Student: What are we starting from?

Tutor: A 68-residue minibinder against a DUF6984 family protein from Sphingobacterium daejeonense. All structures and effects on binding here are computed predictions, not laboratory measurements.

Student: These are the sequences.

Target: MENRNLNIQEVLFVESLLKDTVEWKKYILQLRTAKIIDLNVKYCLRFLLQEYNYNDIETFGSNMLQKQVIDLDSVPVLISLDLDRNGNLYELDVWKSDFSDISINIFDTKVVVVNRH

Starting binder: DEREFREVLLAFLLAFLDFLTDMIEFLPRYIRDNDDDEGSEAVRRFRQLFDEVLQLAHDAYRAYRALQ

How does the binder sit?

Tutor: Two helices lie against the target's strands and neighbouring loops. On the first, L14 and L17 touch target F99, T21 hydrogen-bonds to the backbone of target S97, and I24 meets target P76 and L78. On the second, A57 and Y61 rest on target W95, while H58, R62 and R65 make polar contacts with an acidic patch formed by target D82, E91 and D93.

Student: Each round mutates the best design so far. What happens with T21G and Y61F?

Tutor: The design ranks far worse and is set aside. Binder T21 held the target's S97 backbone, and Y61 lay against target D93, W95 and F99. Each mutation removes a hydroxyl, but no reliable pose emerges to show which matters.

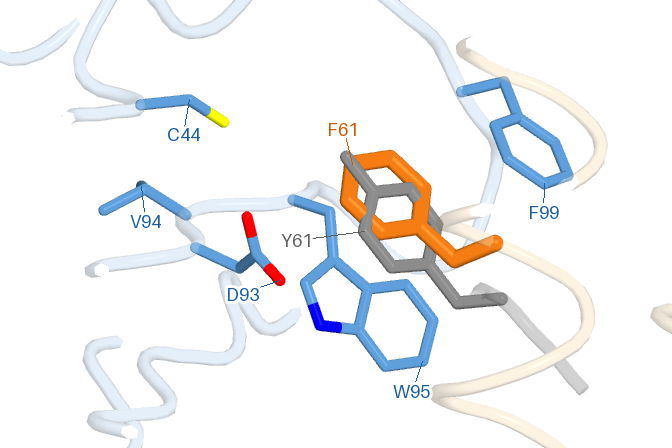
Y61F near target D93, W95 and F99, with the old side chain gray, the new one orange and target residues blue. These views use one predicted model apiece and draw its polar contacts as dashes; some don't hold up in repeat predictions, and the text doesn't count them.

Student: What about L17M, T21G and P28R, all on the first helix?

Tutor: The modelled interaction gets stronger, and all three are kept. M17 retains target F99 but leaves W95, which binder H58 now touches. G21 gives up the hydrogen bond to target S97. Where proline hardly reached the target, R28 hydrogen-bonds to its S74 backbone and leans on P76. Removing proline may also steady the helix, though the credit can't be divided.

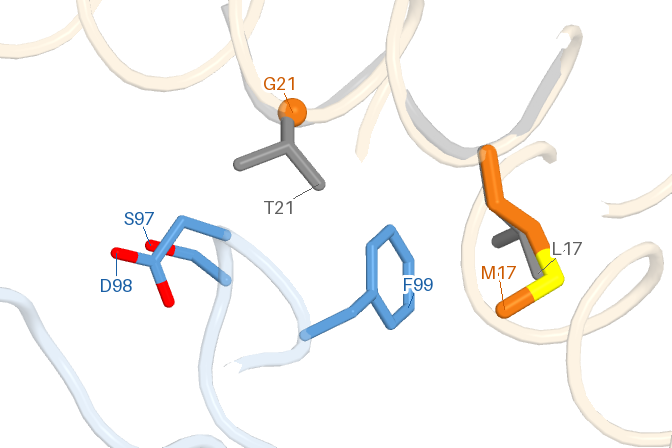
T21G and L17M beside target S97, D98 and F99, with the old binder overlaid on the new pose.

Student: And D51Y, L54A and H58N on the second helix?

Tutor: Computed binding drops sharply, with no dependable pose. Binder D51 formed a salt bridge with target R116, L54 covered target L78 and R116, and H58 hydrogen-bonded to target D93 while touching W95. Losing a charge and shortening two side chains together could undermine this face.

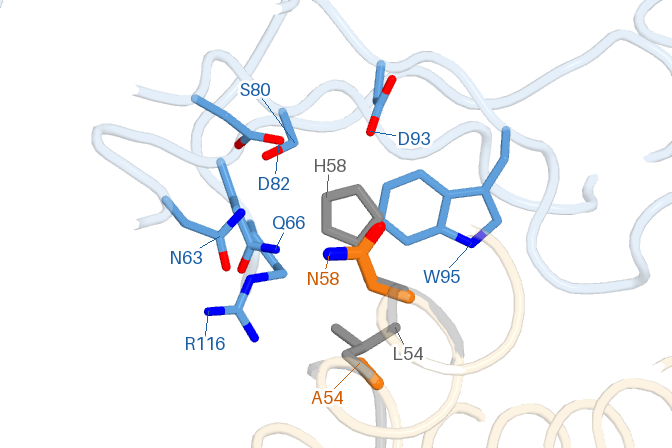
H58N and L54A overlaid on the earlier pose, near target D93, W95 and R116.

Student: How does L54I do alone?

Tutor: It ranks better and carries forward. Isoleucine keeps leucine's contacts with target L78 and R116 and adds W95, although binder Q55 loses its hydrogen bond to target N63. The two side chains are equally large, so branching closer to the backbone probably suits this hydrophobic spot.

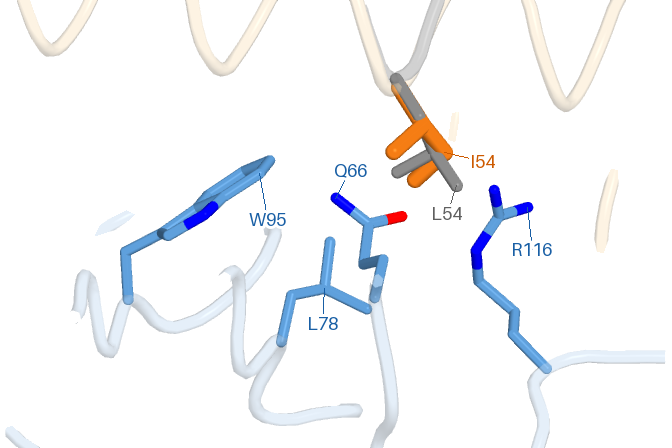
L54I among target L78, W95 and R116.

Student: What do F50Y, I54Q and H58N do?

Tutor: They make the modelled interaction much weaker, and the binder's placement becomes uncertain. F50 lay against target R116, I54 against L78, W95 and R116, and H58 against D93 and W95. A polar glutamine may suit the hydrophobic spot poorly, but H58N has now appeared in two setbacks and is equally suspect.

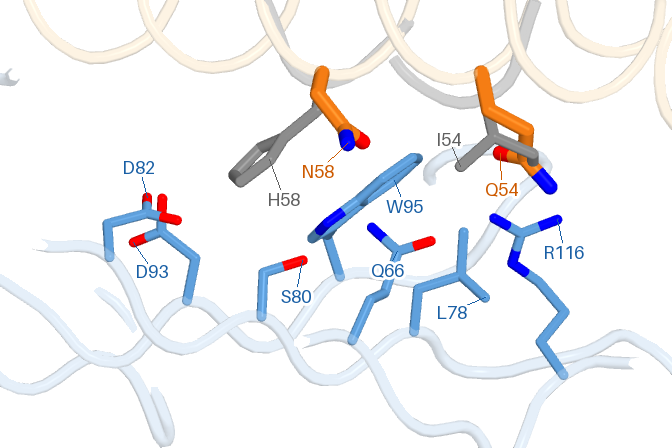
I54Q and H58N overlaid on the earlier pose, near target L78, D93 and W95.

Student: What about R62Y, farther along that helix?

Tutor: It ranks far worse. Binder R62 rested on target F60 and formed a salt bridge with D82. No trustworthy pose remains, but a rigid, neutral ring plausibly fits this acidic area less well than a flexible, positive side chain.

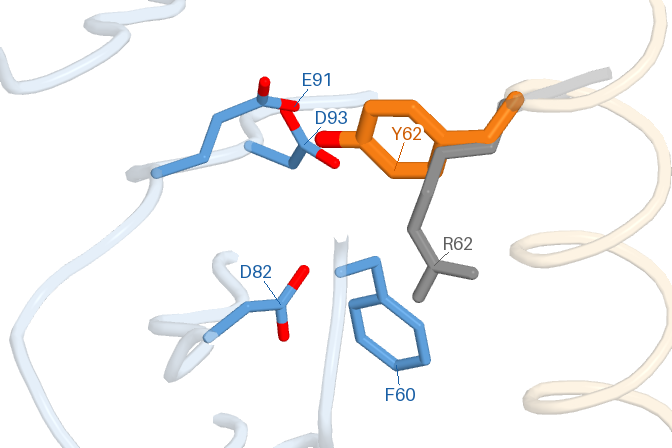
R62Y overlaid on the earlier pose, near target F60 and D82.

Student: And F50N, A57M and H58Q?

Tutor: Computed binding falls steeply, again without a credible pose. The mutations remove the ring touching target R116, enlarge the alanine against target W95, and replace the histidine bonded to target D93. Methionine may crowd the tryptophan, though either of the other changes could be responsible.

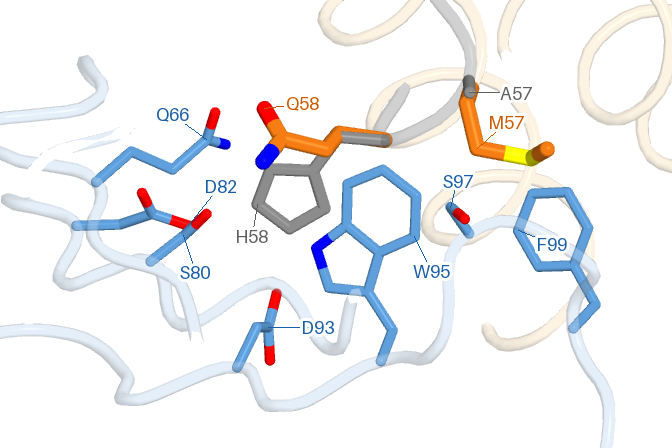
H58Q and A57M overlaid on the earlier pose, near target D93, W95 and F99.

Student: What comes of Y61F with R62K?

Tutor: Computed binding goes up, making this the best design so far. Binder Y61 touched target W95 and F99; F61 keeps W95 and meets V41 and C44, nonpolar neighbours that may favor a ring without a hydroxyl. K62 stays positive but only grazes the acidic patch, so the D82 salt bridge appears dispensable. Binder R65 also gains target L39, while coming near the like-charged R46. Both Y61F and T21G from the first round have now been accepted, so their effects seem to depend on context.

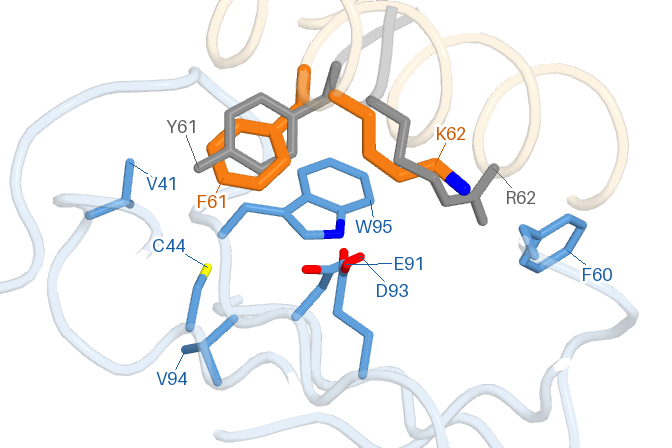
Y61F and R62K near target V41, C44, F60 and W95.

Student: Suppose we combine I24T and F61Y.

Tutor: The result ranks far worse and has no convincing pose. Binder I24, which touched target S97, becomes smaller and polar, while the ring beside target V41, C44 and W95 regains its hydroxyl. Earlier designs accommodated Y61, so tyrosine alone may not explain the drop.

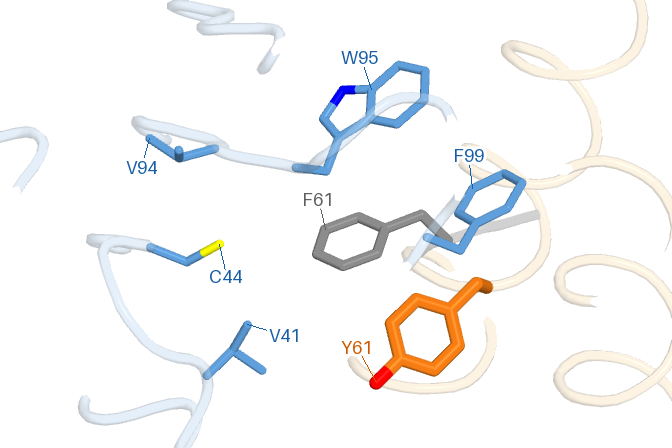
F61Y beside target V41, C44 and W95.

Student: And I24V by itself?

Tutor: The modelled interaction gets weaker. Valine, one carbon shorter, scarcely reaches target S97, and binder I54 and A57 both lose contact with target W95. Isoleucine's extra length may help seat the other helix too.

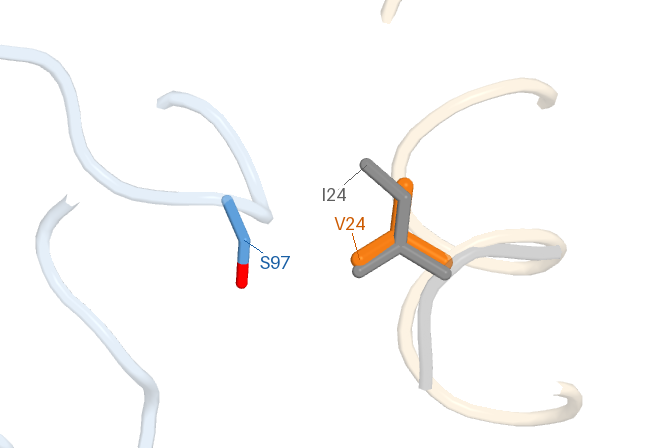
I24V next to target S97.

Student: What happens with R28H and R65M?

Tutor: Computed binding goes down a long way, leaving the pose unresolved. On the first helix, R28 reached target S74 and P76. On the second, R65 lay along target L39 and V41 and formed salt bridges with E91 and D93. Methionine could mimic that packing but not the charge, although the histidine's shorter reach may also matter.

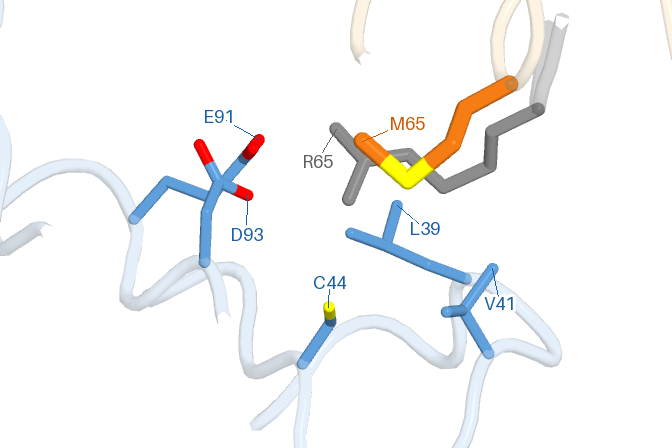
R65M near target L39, V41, E91 and D93.

Student: How about R28V and D51H?

Tutor: This pair ranks far worse. V28 loses the hydrogen bond to target S74 and only brushes P76, while H51 loses the salt bridge to target R116. The binder shifts: I54 trades target R116 for Q66, and F61 trades V41 for D93. The original polar contacts may have held the helices in register.

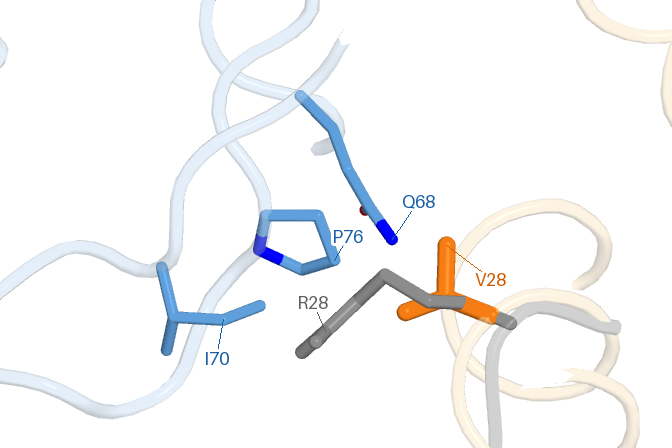
R28V near target Q68, I70 and P76, with the old binder overlaid on the new pose.

Student: What follows from R32L and A57G?

Tutor: The modelled interaction strengthens, and both mutations stay. Binder R32 had no consistent partner, whereas L32 rests against target H117. G57 largely gives up alanine's contacts with target W95 and F99, but binder I24 now reaches W95 and L20 reaches F99. Perhaps removing the methyl lets the first helix settle closer, though neither mutation is tested alone. The gain comes despite R28 losing its bond to target S74 and I54 leaving W95.

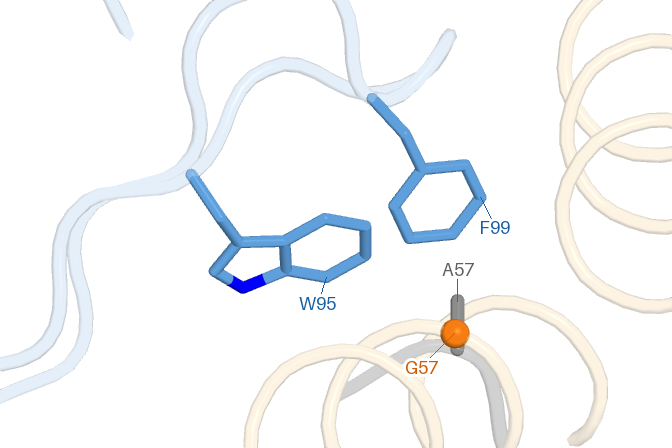
A57G facing target W95 and F99.

Student: And M17V, D35Q and R65Y?

Tutor: Computed binding is much lower, and no pose is reliable. Binder M17 touched target F99, and D35, in a loop, had no stable contact. R65Y removes the charge paired with target E91 and D93, as R65M did. That is a plausible cause, but the shorter V17 could contribute.

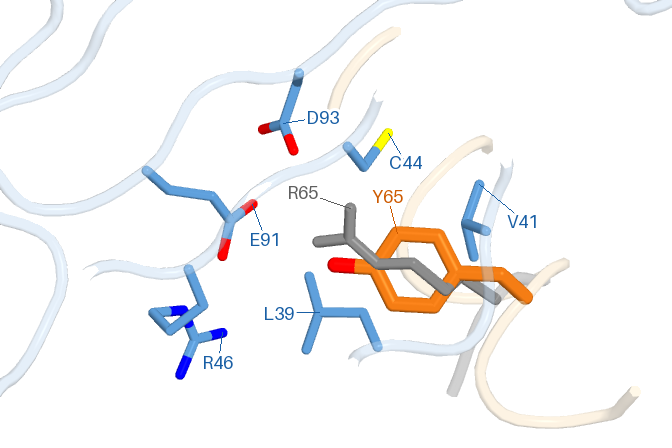
R65Y near target L39, V41, E91 and D93.

Student: What about M17L, G21L and I54Y?

Tutor: They rank far worse, with the binder's position uncertain. M17L restores the starting residue near target F99. The others add bulk: leucine where G21 skimmed the target's S97 to F99 loop, and tyrosine where I54 met target L78 and R116. Crowding is a reasonable guess.

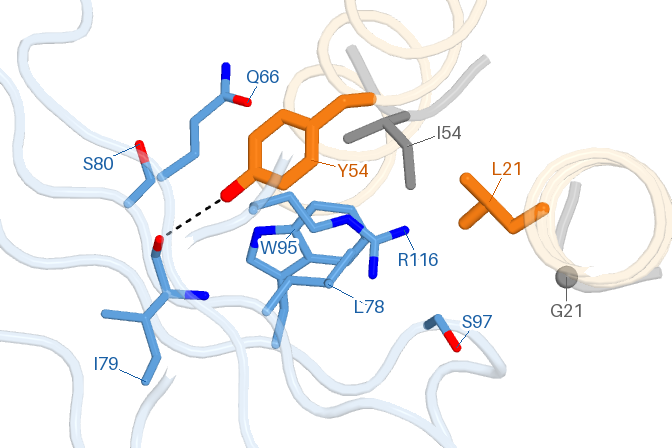
I54Y and G21L near target L78, W95, S97 and R116.

Student: What do I31L and D35G do?

Tutor: Computed binding is essentially unchanged, so the best design so far stands. Binder I31, on the first helix, only grazed target H117, and L31 has no lasting contact. Loop position 35 has none before or after, which probably explains the tolerance.

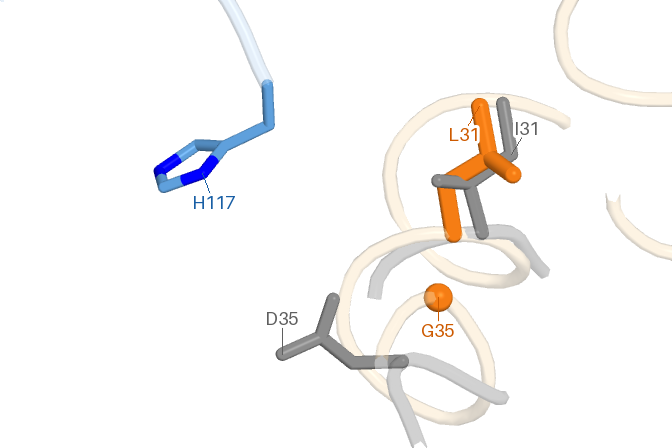
I31L and D35G, shown with target H117.

Student: And I24V with D51I?

Tutor: The modelled interaction weakens greatly, and no firm pose is found. Binder I24 touched target W95 and S97, and shortening it has already hurt on its own. Isoleucine at 51 cannot form aspartate's salt bridge with target R116, which probably adds to the loss.

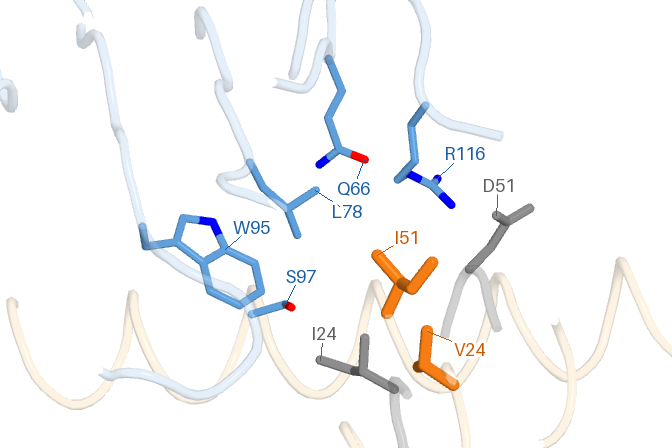
I24V and D51I overlaid on the earlier pose, near target W95, S97 and R116.

Student: How do F50D and I54H fare?

Tutor: They rank far worse. Both residues already touched target R116; now D50 forms a salt bridge with it, and H54 hydrogen-bonds to it while still meeting L78. However, binder L20 loses target F99 and L32 loses H117. The new polar bonds apparently don't repay the loss of hydrophobic side chains.

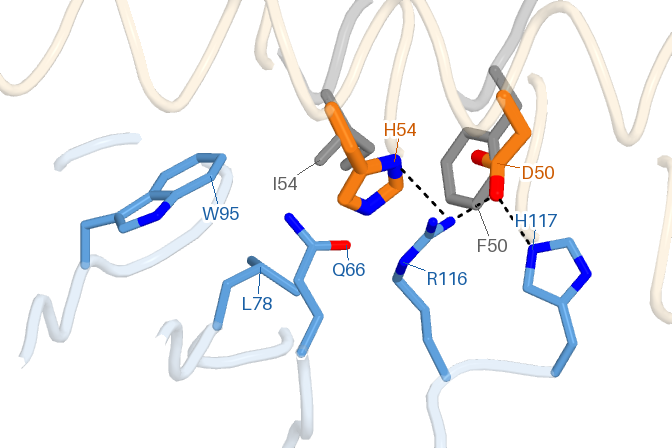
I54H and F50D near target L78, W95 and R116.

Student: And M17V with R28N?

Tutor: Computed binding goes down markedly. V17 still touches target F99 and adds D98, while N28 exchanges arginine's contact with target P76 for hydrogen bonds to Q68 and R116. Meanwhile binder L20 loses target F99, and both L32 and R47 lose target H117. Those losses may outweigh the new contacts.

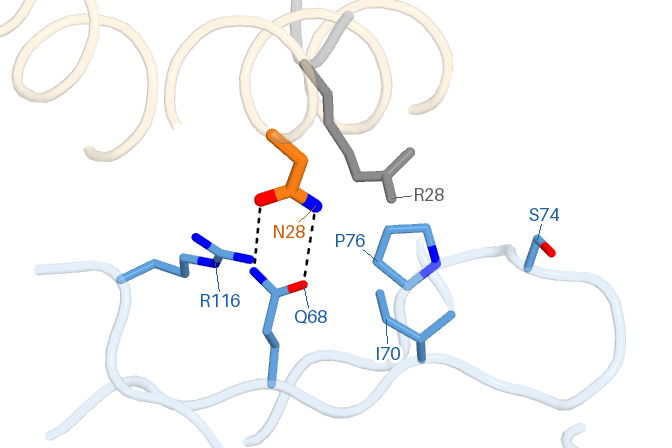
R28N near target Q68, P76 and R116.

Student: Which design is best overall?

Tutor: The one reached with R32L and A57G, which also carries L17M, T21G, P28R, L54I, Y61F and R62K. It ranks far better than the start, and its interface is predicted with confidence.

Final binder: DEREFREVLLAFLLAFMDFLGDMIEFLRRYILDNDDDEGSEAVRRFRQLFDEVIQLGHDAFKAYRALQ

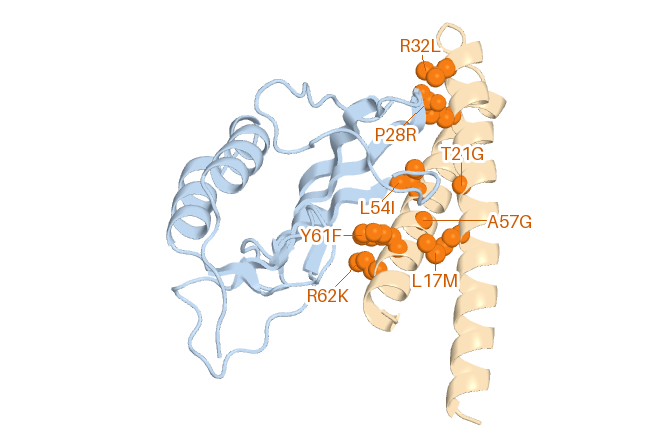
The final complex, with the target pale blue, the binder pale orange and side chains that differ from the start as orange spheres.

Student: So what does this target want from a binder?

Tutor: The predictions favor hydrophobic coverage around target W95 and F99, from binder M17, L20, I24 and F61, with F61 also reaching target V41 and C44. They favor isoleucine at 54 against target L78, phenylalanine at 50 against R116, and leucine at 32 against H117. Glycines at 21 and 57 may leave room for the close fit.

Around that core, they favor a negative D51 for target R116, a hydrogen-bonding H58 for target D93, and a positive R65 for target E91 and D93. Binder R28 rests on target P76, and R47 bonds to the target's H117 backbone. Many of these preferences come from combined mutations and remain tentative.

The clearest things to avoid are shortening I24 to valine and placing tyrosine at 62, where arginine or lysine is accommodated. The predictions also discourage large side chains at 21 and 57, removing the charges at 51 and 65, and making 50 and 54 polar, even when that adds bonds to the target.